# Refining a minibinder against an NADPH-dependent FMN reductase

The target was an NADPH-dependent FMN reductase from the Terrabacteria group.

Target sequence: MSKMQGNRECIFHDIANDLAEKAKNCDGFVFGSPVYYAHPSARLLAVMDRAFYSGSKNFAFKPAAAVLSARRAGTTASFDVINKHFTISSMPVVASTYWNHVYGRKAEDVQQDKEGLMTMYNIGKNMAWMIKCFALGKENGILHPDNEKILTDFIR

Starting binder: DDDDEEEEEEEEEKRRMMEQIFAQVIRGLADSADRQLKVPYVLGLEGADDDPDPIMILAVNLNPEVAAALAGLDADEVIARVRALSDDDDDDDD

Predicted structure:
């Protein structure tokens, strides 16, 4: 609406809150970033940290995938960083037919990375399959578990 | 300022790359959604407004109406359509 809202430092809060709220009515999620120094964007991680902290229950048991772009390297390290948000939040990780990356320097290069594009397409197919399976299970009374959480402080 | 323009061009290329990547993921979802699931399907893409870090977030519902809306579109059109569908989902109106 208006830039007169003037809340520049809360931009990540606004995006994270919007994501956490939308997550209530969504079935799956894909998070994407270029690689910066073998790591995903700090801005993506800031949004994810806040959204999952405040609304982790809205994401739980819903399929998720990370997708990365890079010129040369660092995608698998970045992939692991993003995936940790999923595994700590009870989110099934969507597998594909390779690691979730596409190589290139320019947008036109993406079309040359046919293996990467196939991997991206297959993420979508596999996610849809998982979403369909979970919907069918729920329709037939197979619900996700209500897992116990025990919190301890451990210093040794 | 020449360095600033070069950096902005590089970030713009990364943004366009990410859009093409997400369009392909969305195509895989859409091609599978025409299997007549009756679950709502709303695609959302998120990015930083004031600092165009080329990140994207897609929130997914499978919905045949959304899949039909994406049929035959190229990558740029897919991204634009998904963003429009995400905006219709919100309360931007007063």
């Amino acid at each position: 609406m208006s830039k007169m809202q003037g809340n520049r430092e809360c931009i990540f809060h606004d995006i994270a809150n919007d994501l956490a709220e939308k997550a209530k009515n969504c079935d799956g999620f894909v998070f994407g970033s270029p690689v910066y120094y073998a790591h995903p964007s700090a801005r993506l991680l800031a949004v994810m940290d806040r959204a999952f902290y405040s609304g982790s229950k809205n994401f739980a048991f819903k399929p998720a995938a990370a997708v990365l772009s890079a010129r040369r390297a660092g995608t698998t390290a970045s992939f692991d960083v993003i995936n940790k948000h999923f595994t700590i939040s009870s989110m099934p990780v969507v597998a594909s037919t390779y690691w979730n990356h596409v190589y290139g320097r320019k947008a036109e290069d993406v079309q040359q990375d046919k293996e990467g594009l196939m991997t991206m397409y297959n993420i979508g197919k596999n996610m849809a399959w998982m979403i369909k399976c979970f919907a069918l299970g729920k329709e037939n009374g197979i619900l996700h578990p209500d897992n116990e959480k025990i919190l301890t402080d451990f210093i040794r | 300022d020449d360095d600033d323009e070069e950096e902005e061009e590089e970030e713009e290329e990364k943004r366009r790359m990410m859009e093409q990547i997400f369009a392909q993921v969305i195509r895989g979802l859409a091609d599978s959604a025409d299997r007549q699931l009756k679950v709502p399907y709303v695609l959302g893409l998120e990015g930083a407004d004031d600092d165009p870090d080329p990140i994207m977030i897609l929130a997914v519902n499978l919905n045949p109406e959304v899949a039909a809306a994406l049929a035959g579109l190229d990558a740029d059109e897919v991204i634009a359509r998904v963003r429009a569908l995400s905006d219709d989902d919100d309360d931007d109106d007063d």

Every structure and binding outcome here came from computed predictions, with no experiment behind it.

## The binder's first helix and a loop

The first design made three changes to the starting binder: E11→D and R16→I in the first helix, and P54→K in a loop. E11 had hydrogen-bonded to the target's Y36, R16 had rested against its A107, and P54 had touched its P34.

Predicted binding stayed about the same, so the starting binder remained the current lead. The shorter D11 lost the hydrogen bond, K54 found no steady partner, and I16 still reached target A107. Apparently the lost contacts were dispensable.

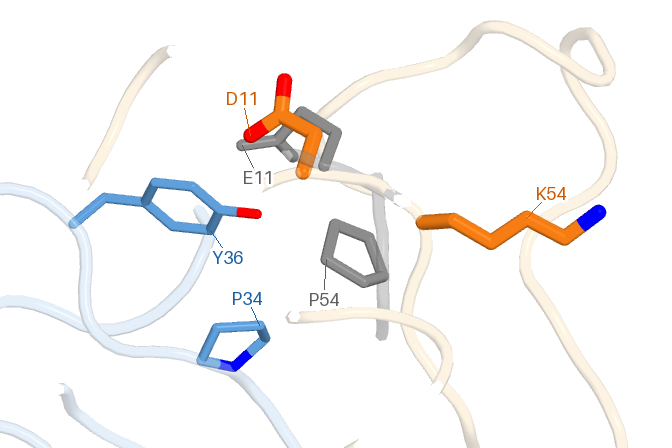
P54→K and E11→D near target P34 and Y36, with old side chains gray, new ones orange and target residues blue. Dashes in these pictures mark polar contacts in a single prediction; the description keeps to bonds found in a majority of the models.

Next came I21→V, V25→I and G28→A, all in that helix. I21 had lain against target V67, S69, V102 and M120, V25 had met M120, and G28 had only grazed Y121, G124 and K125.

The predicted effect was neutral. V21 let go of target S69, while I25 added V30 and V67, and A28 settled against Y121 and G124. Gains and losses in packing may have cancelled.

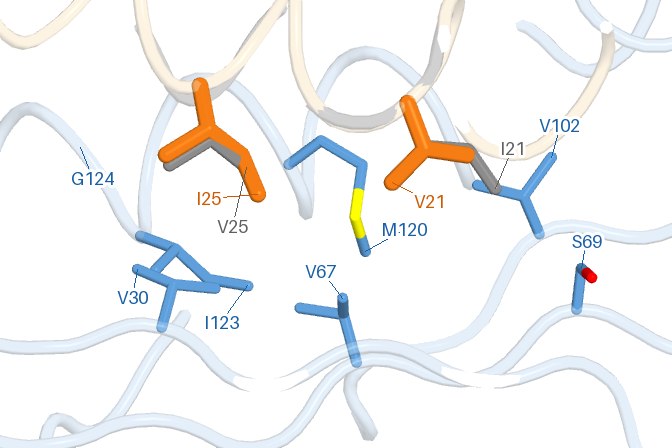
I21→V and V25→I among target V30, V67, S69, V102 and M120.

Another design combined V25→I with Q24→N and P54→A. Q24 had touched target L117, M120 and Y121, V25 had touched M120, and P54 had touched P34.

It was neither a better nor a poorer predicted binder. I25 again reached target V30 and V67, and A54 kept P34, but the shorter N24 held only L117. The binder's I21 also lost V67, so the isoleucine may have partly displaced a neighbour.

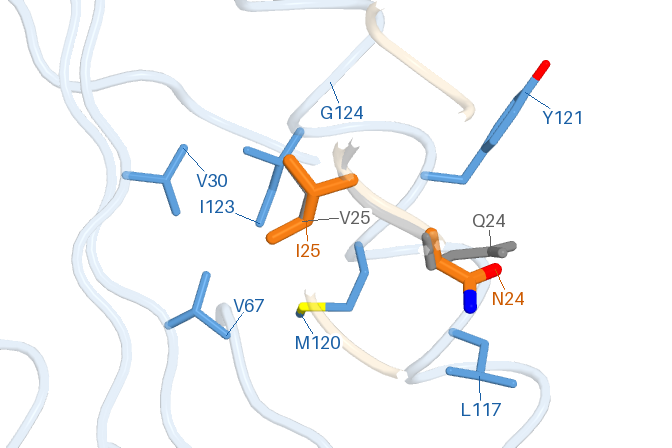
V25→I and Q24→N with target V30, V67, L117, M120 and Y121.

## The strands and their surroundings

Y41→F removed a hydroxyl from the binder's first strand, where the tyrosine had made no steady contact with the target.

This left the design level with the current lead. F41 now touched target C26, and the binder gained salt bridges to target K132 and E139 while losing one to K22. The added contacts brought no evident benefit.

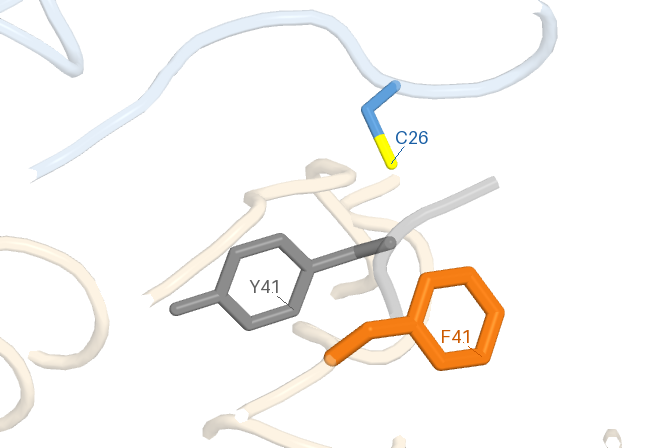
Y41→F beside target C26, with the old binder laid onto the new pose.

On the same strand, V39→L lengthened a side chain that had leaned on target A135.

The design was predicted to bind about as tightly as before. L39 had no steady partner, while the binder's L43 and L45 picked up target L19 and I15. In this arrangement, the contact with A135 seemed replaceable.

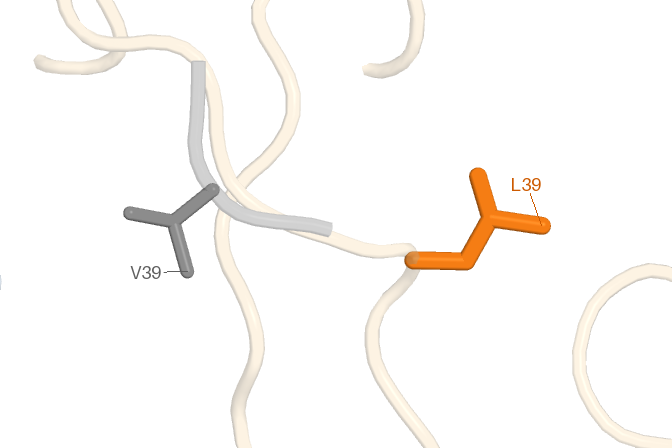
V39→L, with the old binder laid onto the new pose.

The following design carried D50→N in a loop, with M56→F and L62→D in the second strand. D50 had no steady contact, M56 shared a backbone hydrogen bond with target G32, and L62 nestled against target A128, I131 and K132.

Little changed in predicted binding. F56 kept the backbone bond, and N50 brushed target I11. D62 traded the leucine's packing for a backbone hydrogen bond to target D27, bringing like charges together. That this was tolerated suggested that the strand's end contributed little.

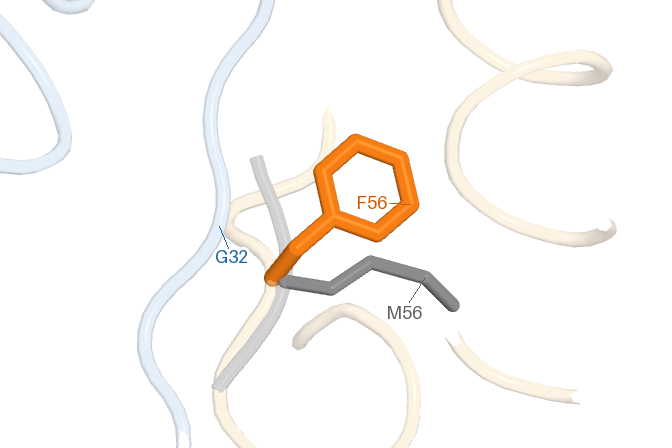
M56→F next to target G32.

N61→R altered a second-strand residue that had hydrogen-bonded to the backbone of target N25.

The prediction hardly moved. Arginine kept that bond and lay along target N25 and C26, while the binder's L62 lost target I131. Either polar side chain seemed able to do the job.

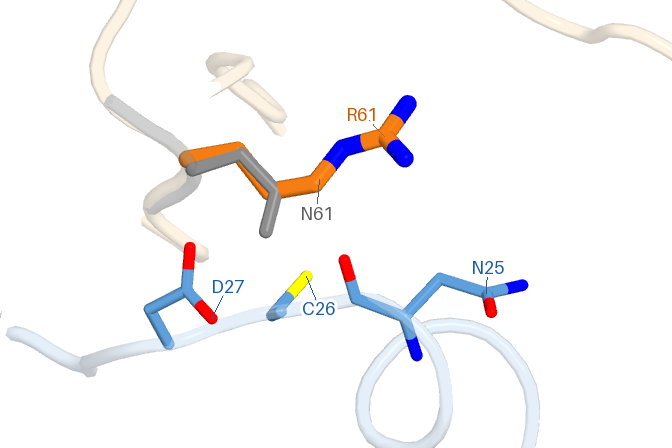
N61→R alongside target N25, C26 and D27.

E46→N removed a loop charge that had formed a salt bridge with target K22 but also sat near the negative D18.

Its predicted effect was negligible. N46 made no steady contact, and the binder's D34 gained a salt bridge to target K132. Removing an attraction and a repulsion together plausibly left the balance intact.

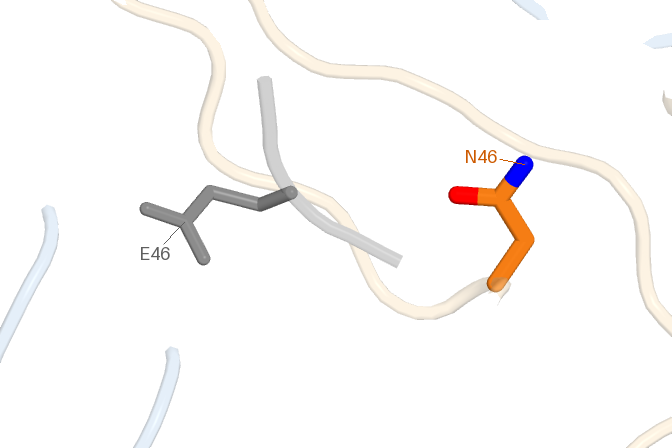
E46→N, with the old binder laid onto the new pose.

That same glutamate then changed as E46→V, together with L37→Q and L58→A in the strands. L37 had rested on target K132, and L58 had met target V30 through both its side chain and a backbone hydrogen bond.

The result was a comparable predicted binder, and the starting sequence was still the current lead. V46 found target I15, Q37 had no steady partner, and A58 kept only the backbone bond. Backbone pairing may have mattered more than bulk at position 58.

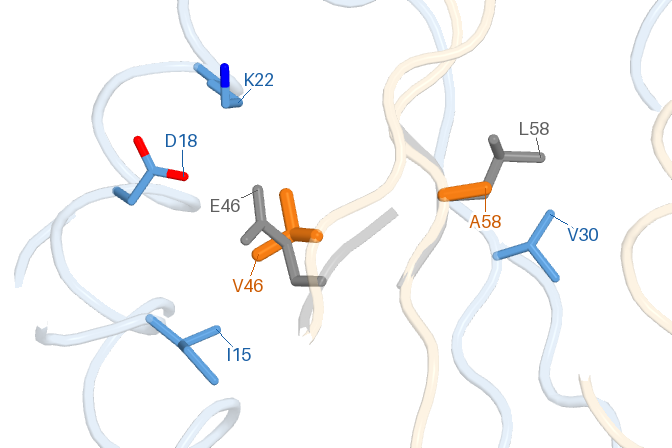
L58→A and E46→V with target I15, D18, K22 and V30.

## Helix and strand contacts with target Y121 and residues 27–30

R27→F in the first helix, V60→L in the second strand and A69→Q in the second helix arrived together. R27 had lain against target Y121. V60 had touched target G28 and formed backbone hydrogen bonds with D27 and G28, while A69 had no steady contact.

This design was predicted to bind more tightly and became the current lead, carrying all three changes forward. F27 and L60 kept their predecessors' partners, and Q69 still had none. The binder's N61 gained a hydrogen bond to target D27, and its E46 left target D18 and K22. These small differences did not clearly explain the gain, and no single change could take the credit.

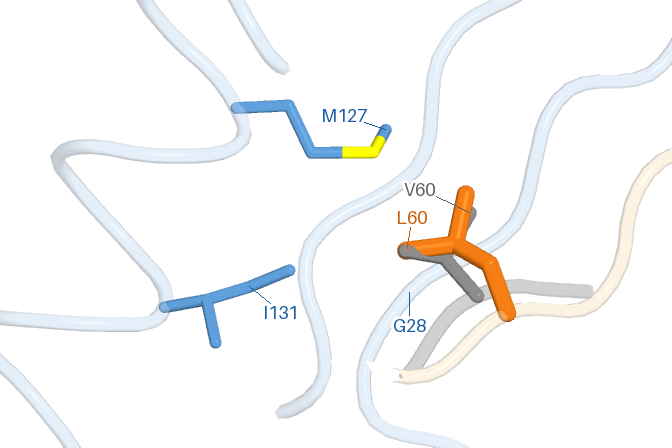
V60→L near target G28, M127 and I131.

From there, F27→R restored the arginine, alongside V42→A and L58→A in the strands. F27 had touched target Y121, V42 had no steady partner, and L58 had held target V30.

Predicted binding was essentially unchanged, so the current lead stood. R27 still met Y121, and A58 retained its backbone bond to V30. This hinted that phenylalanine was unnecessary at position 27, although the accompanying changes blurred the test.

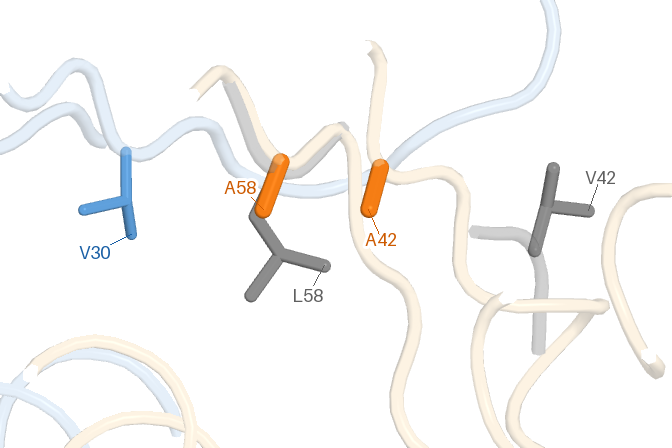
L58→A and V42→A around target V30.

V25→I was then tried alone, enlarging the helix residue that touched target M120.

The design was predicted to bind neither more tightly nor more weakly. I25 added target V30 and V67, but the binder's I21 lost target S69 and its F22 lost target F31. The extra carbon seemed to redistribute packing in an already occupied patch.

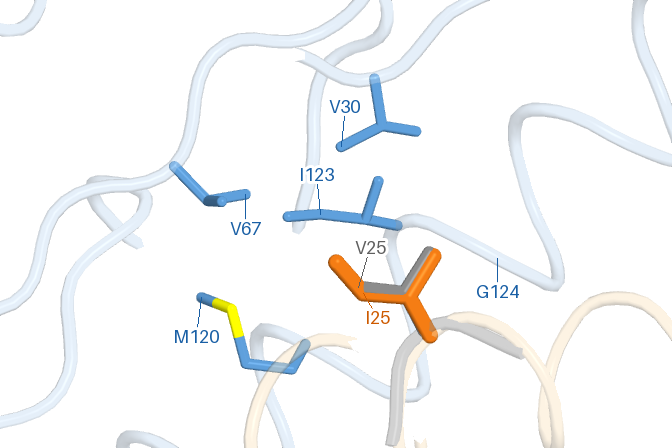
V25→I among target V30, V67, M120, I123 and G124.

## The first strand

P40→L replaced a proline in the binder's first strand that had made no steady contact with the target.

The predicted effect was positive, and this design became the current lead. The pose shifted. L40 tucked against target L19, K22, C26 and F29, and its backbone hydrogen-bonded with target G28 and V30. Meanwhile M56, in the binder's second strand, lost its backbone bond to target G32.

Why might one residue do so much? Proline lacks the backbone NH that a strand donates when it pairs with another. Leucine supplied that donor along with a hydrophobic side chain, which probably let the first strand take over the pairing with the target's strand. The backbone and side-chain contributions could not be separated.

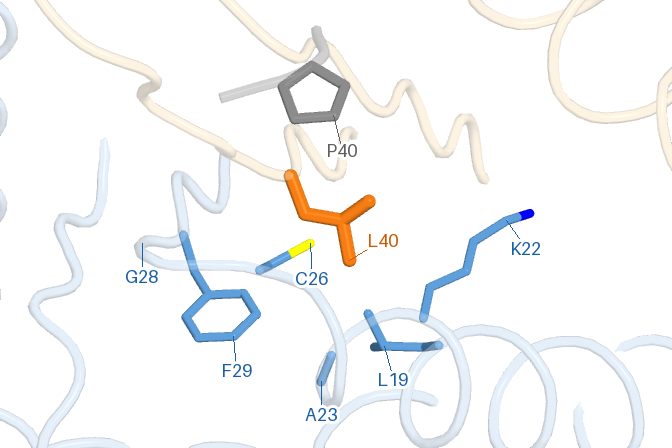
P40→L with target L19, K22, C26, G28 and F29, the old binder laid onto the new pose.

Next door, V39→T swapped a methyl group for a hydroxyl. In the current lead, this valine sat against target G28 and M127.

The design was a far poorer predicted binder, and valine stayed. T39 made no steady contact, and the pose shifted again. Earlier contacts returned, including binder L37 with target K132 and binder P54 with target P34.

Threonine is close to valine in shape, so the likely trouble was a polar group in a nonpolar spot, which may have unsettled the new strand pairing. V39→L had lost its contact without penalty, but that was before P40→L, when position 39 faced a different part of the target.

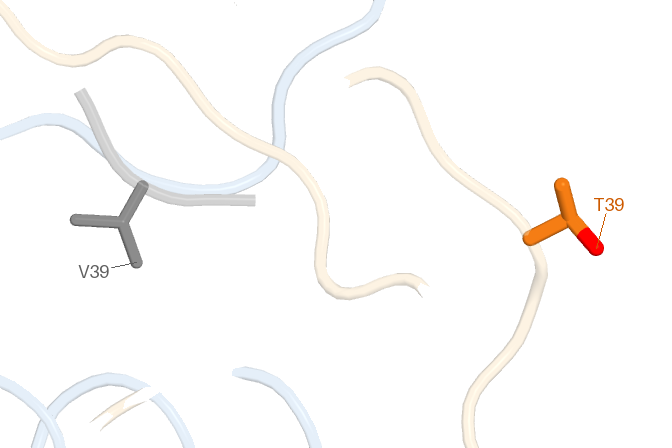
V39→T, with the old binder laid onto the new pose.

## Along the first helix and into the loop

M17→L changed a helix residue that had stretched along target G104, R105, K106, A107 and V110.

Predicted binding held steady. Leucine reached all the same residues, which suggested that this site needed a hydrophobic side chain of about that size, with no special role for sulfur.

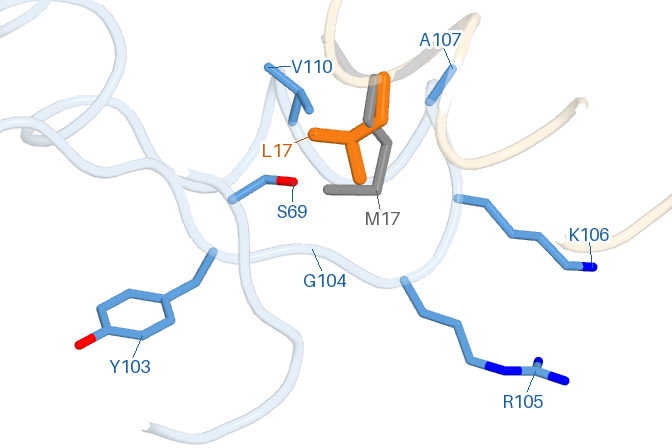
M17→L against target G104, R105, K106, A107 and V110.

Farther along the helix, D31→S shortened a residue that had touched target Y121 and hydrogen-bonded to it.

The design came out on a par with the current lead. S31 only skimmed target Y121 and K125, and the binder's G44 lost a backbone hydrogen bond to target S33. The bond to Y121 probably added little, as often happens when water can serve both partners.

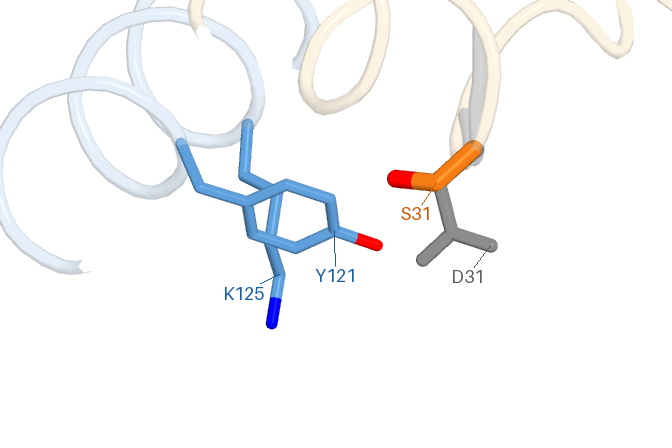
D31→S near target Y121 and K125.

F27→R then appeared on its own, replacing the ring that lay against target Y121.

There was no appreciable predicted effect. Arginine kept that contact, and the binder's Q24 gained a hydrogen bond to the backbone of target L117. At least in this pose, arginine's long side chain seemed to serve as well as the ring.

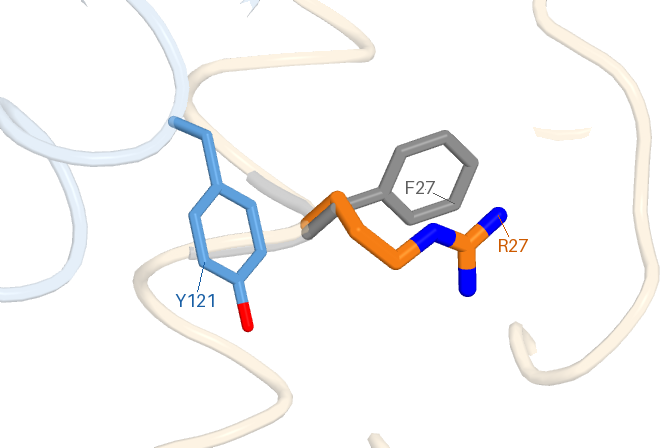
F27→R beside target Y121.

P54→A changed the loop proline, which by now rested against target R43.

This was an equivalent predicted binder. A54 made only glancing contact with R43, while the binder's D49 gained a salt bridge to it. The loop apparently had more than one way to engage that arginine.

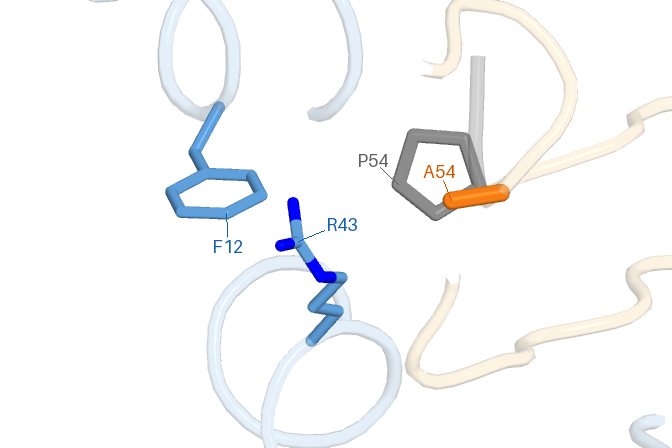
P54→A near target F12 and R43.

## The whole interface

The best design overall was the one that introduced P40→L, on top of R27→F, V60→L and A69→Q. It was predicted to bind far more tightly than the starting binder, and its interface was modelled with confidence.

Final binder: DDDDEEEEEEEEEKRRMMEQIFAQVIFGLADSADRQLKVLYVLGLEGADDDPDPIMILALNLNPEVAAQLAGLDADEVIARVRALSDDDDDDDD

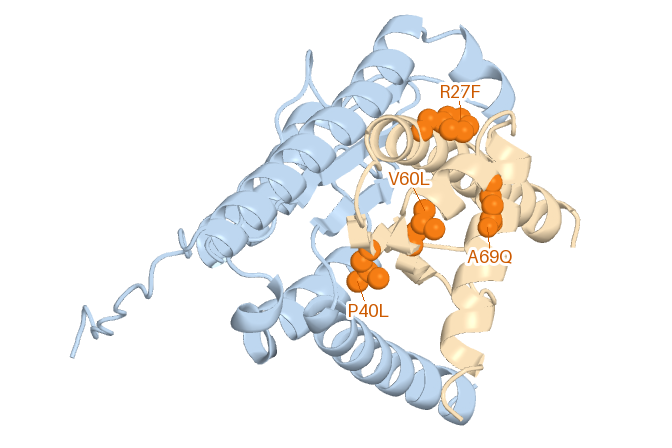
The final complex, with the target pale blue, the binder pale orange and side chains that differ from the start as orange spheres.

So what did this target want? The predictions favored a binder strand, residues 38–44, paired backbone to backbone with target residues 27–32. They favored leucine at binder position 40, offering a backbone NH and a hydrophobic side chain toward target L19 and F29. Beside it, they favored a nonpolar valine at 39, facing target G28 and M127.

The favored designs also kept a hydrophobic helix face. Binder M17 lay along target residues 104–107 and V110, where leucine served equally well. Binder M18, I21, F22 and V25 covered the patch around target V30, V67 and M120, and binder L29 met target M127 and A128. Extra bulk at position 25 brought no predicted gain.

Around that core, binder positions 27, 31 and 54 tolerated different side chains, and added salt bridges did not by themselves improve predicted binding. The things to avoid, by these predictions, lay in the pairing strand: a proline at position 40 and, once that strand was engaged, a polar side chain such as threonine at 39.